The target is the UPF0250 protein YbeD from Escherichia coli.

Target sequence: MKTKLNELLEFPTPFTYKVMGQALPELVDQVVEVVQRHAPGDYTPTVKPSSKGNYHSVSITINATHIEQVETLYEELGKIDIVRMVL

Starting binder sequence: QSEKDMLRNIMSQFKKAFPEKDVNYEFGESIAENLSEIPGVSVEFKDVKDLKMFFRVTSKEGIHDFIIDKNGKIRFLN

Co-folded model of the target and the binder:
């Protein structure tokens, strides 16, 4: 996946993903596992439920070092089966 | 003027299509809430019609209506 984020970002920079998926207990761990593969670190993601509780939004912030890292994470987070959208 | 481009860049991440059942008011509200966390924008979820979620974004650039379809693609209506 290619984006124009390279034109908007100066690295290194904090970059936050909002990973929206089914409200299942494994969502946070699966998000963190993907993030750890491409941006090793200590993470304390936050979770916001939807109005009826069927969806969760997991927010996780990395210290992004280059545009390919950001693009790869969008792609890999989207491959998680229970994820519906990554913002 | 960059807020519209920023939303386009965020939403230009092509994901695989999500199930049609997830084109609904609850998910639309959640999208609007998450997008509203971006500084300088306020996003309101408006409606679901024809497998599209309808939104309004308000920013310093003005007011724009946009849709997100079941493939995650954004399209501005104005």
């Amino acid at each position: 996946m290619k984006t124009k984020l390279n034109e908007l970002l100066e690295f290194p920079t904090p970059f936050t993903y909002k990973v929206m998926g089914q409200a299942l207990p494994e969502l946070v761990d699966q998000v963190v596992e993907v993030v750890q593969r491409h941006a090793p670190g200590d993470y304390t993601p936050t979770v916001k439920p939807s109005s009826k509780g069927n969806y969760h939004s997991v927010s996780i912030t990395i210290n992004a070092t280059h545009i390919e890292q950001v693009e790869t994470l969008y792609e890999e987070l989207g491959k998680i089966d229970i994820v519906r959208m990554v913002l | 003027q960059s807020e519209k481009d920023m939303l386009r860049n965020i939403m230009s991440q092509f994901k695989k299509a999500f199930p049609e059942k997830d084109v609904n008011y609850e998910f639309g509200e959640s999208i609007a809430e998450n997008l509203s966390e971006i500084p300088g924008v306020s996003v309101e979820f408006k409606d679901v019609k024809d497998l599209k979620m309808f939104f309004r974004v308000t920013s310093k650039e003005g007011i724009h209506d946009f849709i997100i379809d079941k493939n995650g693609k954004i399209r501005f209506l104005n």

All structures and effects on binding described here are computed predictions, not laboratory measurements.

## Mutant 1

What does Asn9Asp/Glu26Asp do to the starting binder, our first baseline?

Result: The pair is predicted to be harmless, and the baseline stays. In the binder's second helix, the shorter Asp26 keeps hydrogen bonds to Ser50 and Asn54 in a target loop and still reaches that loop's backbone. Asp9, in the first helix, adds contacts near the target's N-terminus without evident benefit.

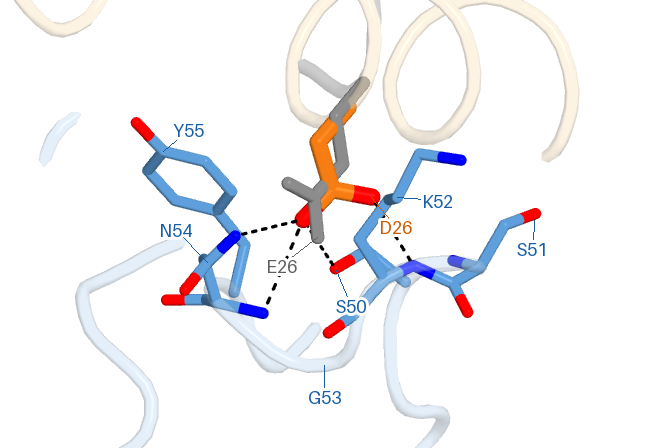
Glu26Asp beside target residues Ser50 to Tyr55, with the old side chain gray, the new one orange and the target's residues blue. These views use one predicted model apiece and draw its polar contacts as dashes; the text follows the consensus of the predictions, so the two can differ.

## Mutant 2

How do the aromatic substitutions Asn9Tyr/Lys15Trp/Glu26Tyr fare?

Result: They are predicted to be very harmful and are dropped. Tyr26 lies against the target loop but makes none of glutamate's hydrogen bonds. Tyr9 gains N-terminal contacts, and Trp15 meets target Met85 and Leu87 while binder Ile10, Met11 and Phe18 lose their contacts there. Both the missing bonds and the disturbed packing may contribute.

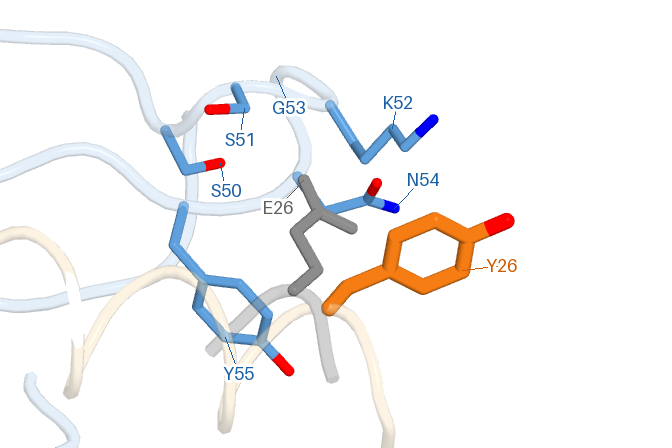
Glu26Tyr beside target residues Ser50 to Tyr55.

## Mutant 3

What follows from Gln13His/Glu26Asp/Ile31Val?

Result: The predicted effect is neutral, so nothing carries forward. His13 stays against target Tyr74, Asp26 again bonds to the loop, and the smaller Val31 still reaches target Met20 and Met85. Each seems to preserve its predecessor's main role.

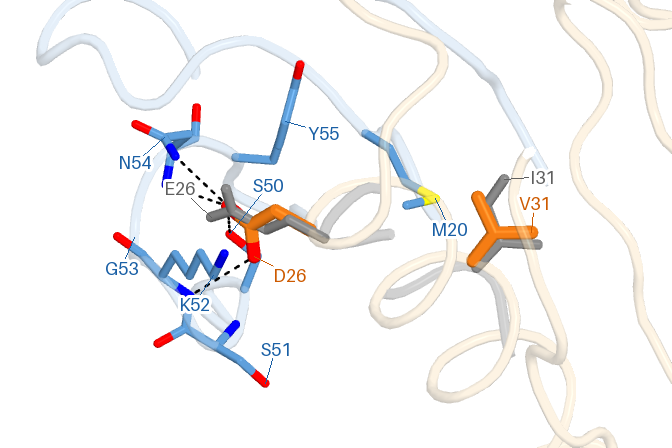
Glu26Asp and Ile31Val with target Met20 and Ser50 to Tyr55.

## Mutant 4

How does the binder respond to the charge changes in Gln13Arg/Lys15Glu?

Result: This mutant is predicted to be very harmful, leaving the baseline in place. Arg13 hydrogen-bonds to target Tyr74, and Glu15 touches target Met1. However, binder Ile10, Phe18 and Pro19 lose contact with target Leu87, Met85 and Arg84, respectively. That strand may matter more than the new contacts do.

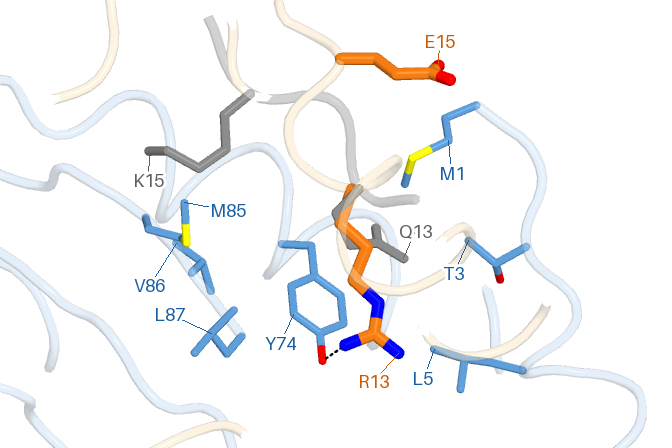
Gln13Arg/Lys15Glu with target residues including Met1, Tyr74, Met85 and Leu87.

## Mutant 5

What happens with three aliphatic replacements, Phe18Ile/Asp22Ile/Gly72Leu?

Result: The set is predicted to be harmful and is not kept. In a binder loop, Asp22 forms a salt bridge with target Arg84 and a hydrogen bond with target Tyr55. Isoleucine touches both but can make neither bond, and binder Asn24 also loses its bond to Tyr55. Ile18 moves from target Met85 to Arg84, while Leu72 reaches Met85. The polar losses are a plausible cause.

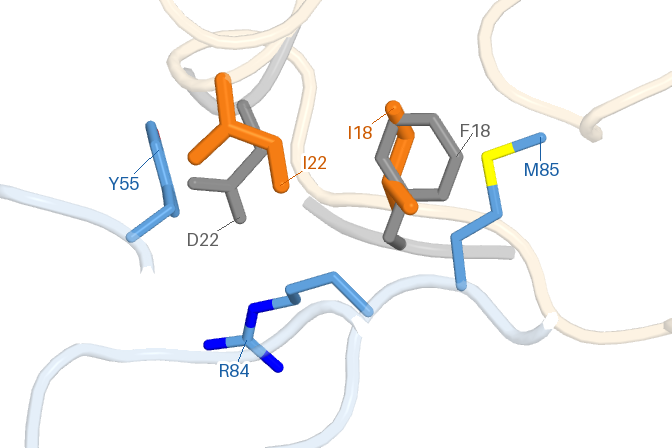
Asp22Ile and Phe18Ile with target Tyr55, Arg84 and Met85.

## Mutant 6

What comes of Glu29Lys/Ser30Leu in the second helix?

Result: The pair is predicted to be helpful and becomes the baseline. Where serine only grazes the target, Leu30 settles against its Met20, Ser50 and Ser57. Lys29 gives up a hydrogen bond to target Ser51. Better nonpolar coverage by leucine is the likely explanation, although neither substitution is tested alone.

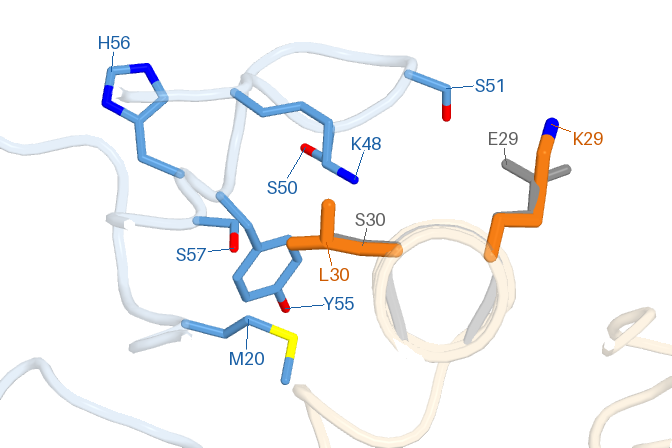
Ser30Leu and Glu29Lys with target residues including Met20, Ser50, Ser51 and Ser57.

## Mutant 7

On this baseline, what does Gln13His/Phe14Asn/Glu26Asp do?

Result: Together they are predicted to be helpful, and all three carry forward. Bulky Phe14 rests against target Gly78 and Arg84 to Val86, whereas Asn14 keeps the Met85 contact and hydrogen-bonds to the Val86 backbone. Binder Lys16 also moves away from the like-charged target Arg84. His13 and Asp26 retain their main partners and belong to neutral mutant 3, which suggests a role for Asn14 without isolating it.

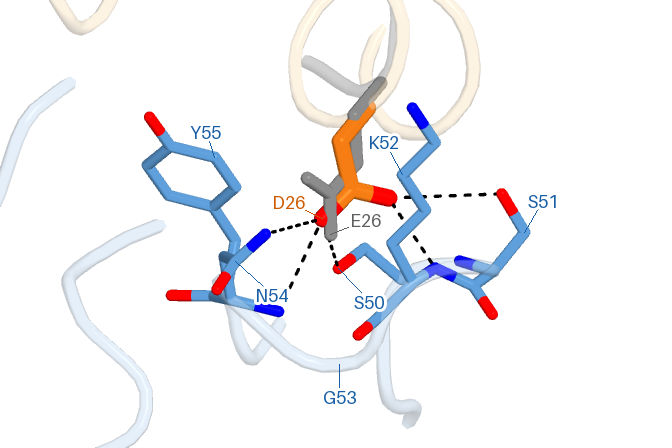
Glu26Asp against the target stretch from Ser50 to Tyr55.

## Mutant 8

Does Asn9Glu/Arg75Lys alter predicted binding?

Result: It comes out as harmless, and the baseline is unchanged. Glu9 hydrogen-bonds to the backbone of target Thr3 and Lys4, but such N-terminal contacts again seem to add little. Binder position 75 has no lasting contact with either side chain.

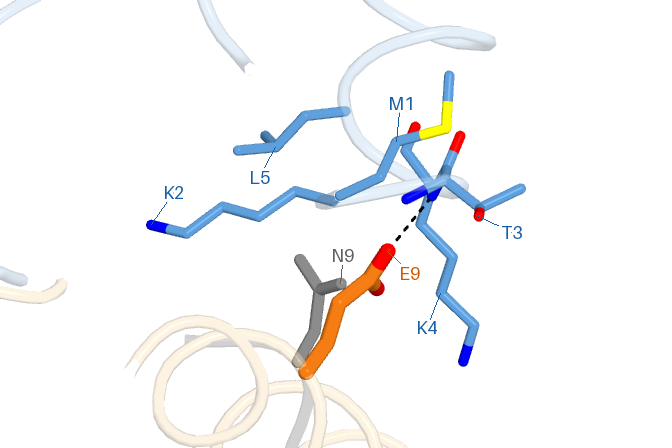
Asn9Glu with target residues Met1 to Leu5.

## Mutant 9

Where does Asn14Gln/Lys29Glu/Ile31Ala leave the design?

Result: The substitutions are predicted to be neutral and are not adopted. Gln14 bonds to the target backbone at Arg84 instead of Val86, so either amide appears to serve. Binder position 29 only brushes target Ser51 with either charge. Ala31 loses target Met85 but keeps Met20.

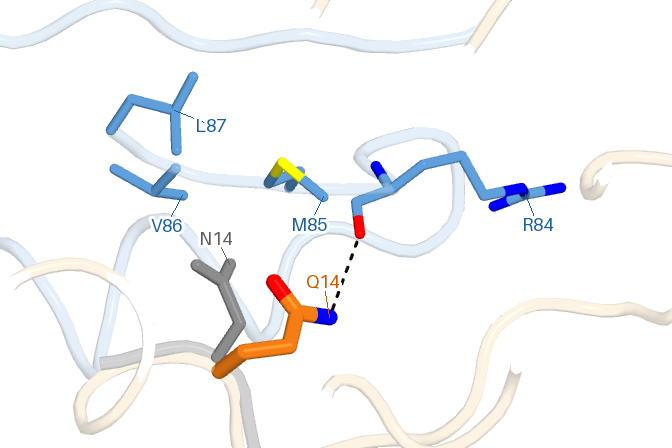
Asn14Gln beside target residues Arg84 to Leu87.

## Mutant 10

What is the effect of Phe18Ile/Gly72Asn?

Result: A slightly helpful effect is predicted, and both join the baseline. Unlike glycine, Asn72 in the binder's fourth strand hydrogen-bonds to the backbone of target Arg84. Ile18 largely withdraws from target Arg84 and Met85, while binder Ile68 reaches Met85. The gains may narrowly outweigh the loss of the ring. Ile18 also appears in mutant 5, so it is not harmful in every setting.

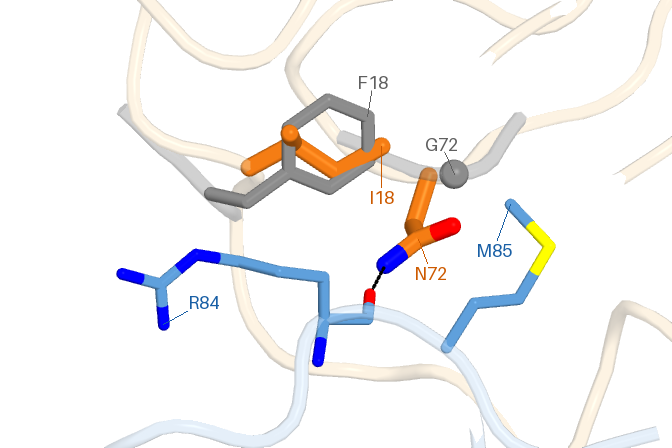
Phe18Ile/Gly72Asn with target Arg84 and Met85.

## Mutant 11

How does Asn9Glu/Ile31Val compare with the baseline?

Result: It is predicted to be harmless but does not replace it. Glu9 touches target Met1 and Leu5, and Val31 maintains contact with target Met20 and Met85. Binder position 31 appears to accept nonpolar side chains of several sizes.

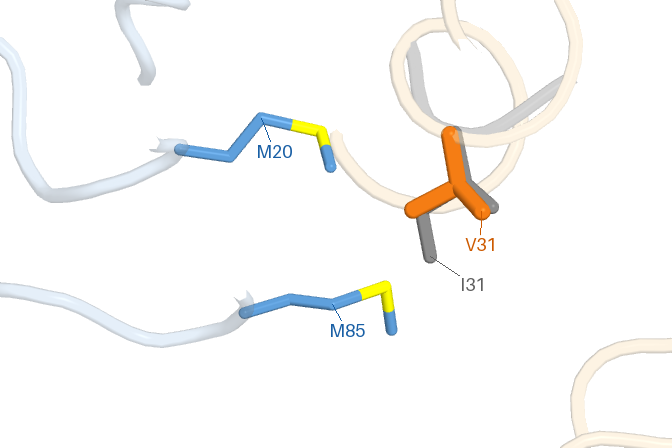
Ile31Val with target Met20 and Met85.

## Mutant 12

What about Met11Phe/Asn34Asp, one substitution in each of two helices?

Result: The prediction is neutral, and the baseline stands. Phe11 keeps target Met85 and adds Leu87. Asp34 trades a hydrogen bond to target Lys48 for a salt bridge and still bonds to Ser57. Binder Ile68 loses its Met85 contact, perhaps offsetting any gain.

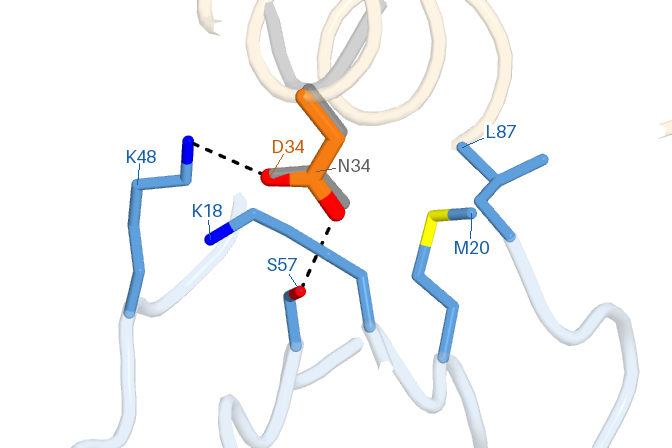
Asn34Asp with target Lys18, Met20, Lys48, Ser57 and Leu87.

## Mutant 13

How does Ile10Asp/Pro19Glu/Asn72Leu turn out?

Result: The trio is predicted to be slightly harmful and is set aside. Asp10 gains a salt bridge with target Lys2 but loses isoleucine's nonpolar contact with Leu87. Glu19 scarcely reaches target Arg84, which proline rests against. Leu72 touches target Met85 but gives up the bond to the Arg84 backbone. Any of these losses could contribute.

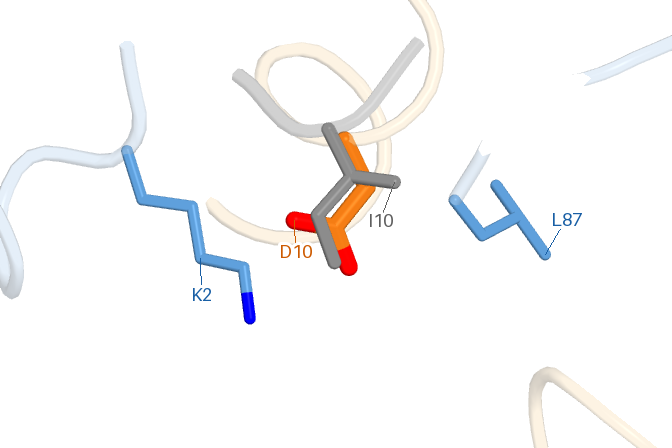
Ile10Asp with target Lys2 and Leu87.

## Mutant 14

What do the loop substitutions Asn14Lys/Lys16Val/Asn24Leu bring?

Result: They are predicted to be very harmful and are not retained. In the baseline, Asn14 bonds to the target backbone at Val86, and Lys16 does so at Gly78, Ile80 and Val83. Neither replacement holds a stable contact, and Leu24 loses the hydrogen bond to target Tyr55. The binder shifts position, with Ile10, Met11 and His13 losing contacts too. These polar loop residues probably help to anchor it, though their shares cannot be separated.

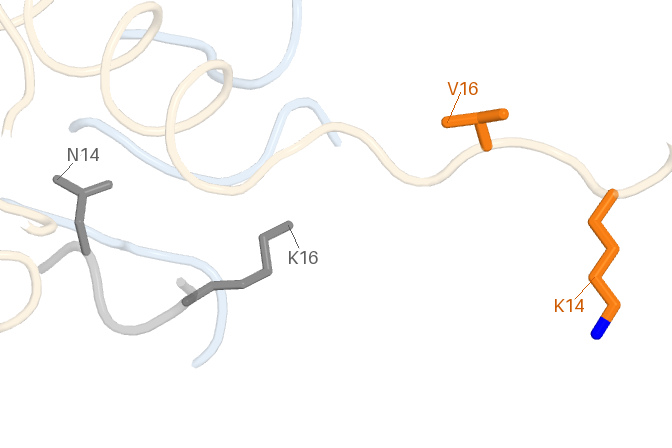
Lys16Val and Asn14Lys, with the old binder overlaid on the new pose and no target residue near enough to draw.

## What the predictions favor

The best design is mutant 10, which differs from the start by Gln13His/Phe14Asn/Phe18Ile/Glu26Asp/Glu29Lys/Ser30Leu/Gly72Asn and is predicted to bind far better.

Final sequence: QSEKDMLRNIMSHNKKAIPEKDVNYDFGKLIAENLSEIPGVSVEFKDVKDLKMFFRVTSKEGIHDFIIDKNNKIRFLN

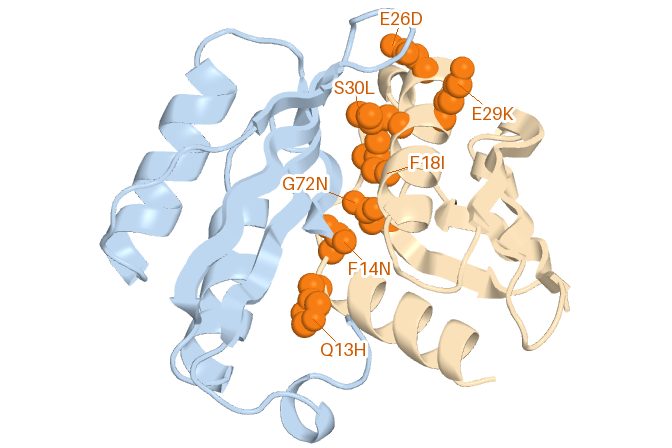
The final complex, with the target pale blue, the binder pale orange and side chains that differ from the start as orange spheres.

The predictions favor nonpolar cover over target Met20, Met85 and Leu87, supplied by binder Ile10, Met11, Phe27, Leu30, Ile31, Leu35 and Ile68. Leucine at position 30 accompanies a clear gain, while positions 11 and 31 tolerate other nonpolar sizes.

Around this patch they favor hydrogen bonds, often to the target's backbone. On the binder, that means an amide at 14, lysine at 16, either acid at 26 and, more tentatively, asparagine at 72. Binder Asp22 and Asn24 hold target Tyr55, with Asp22 also pairing with Arg84. Binder Glu37, along with asparagine or aspartate at 34, complements target Lys18 and Lys48.

The modelled losses all involve combined substitutions, but they argue against nonpolar or aromatic replacements for the polar binder residues at 16, 22, 24 and 26. They also disfavor changes that pull the binder off target Arg84 to Leu87, a loss that extra contacts near the target's N-terminus do not appear to repay.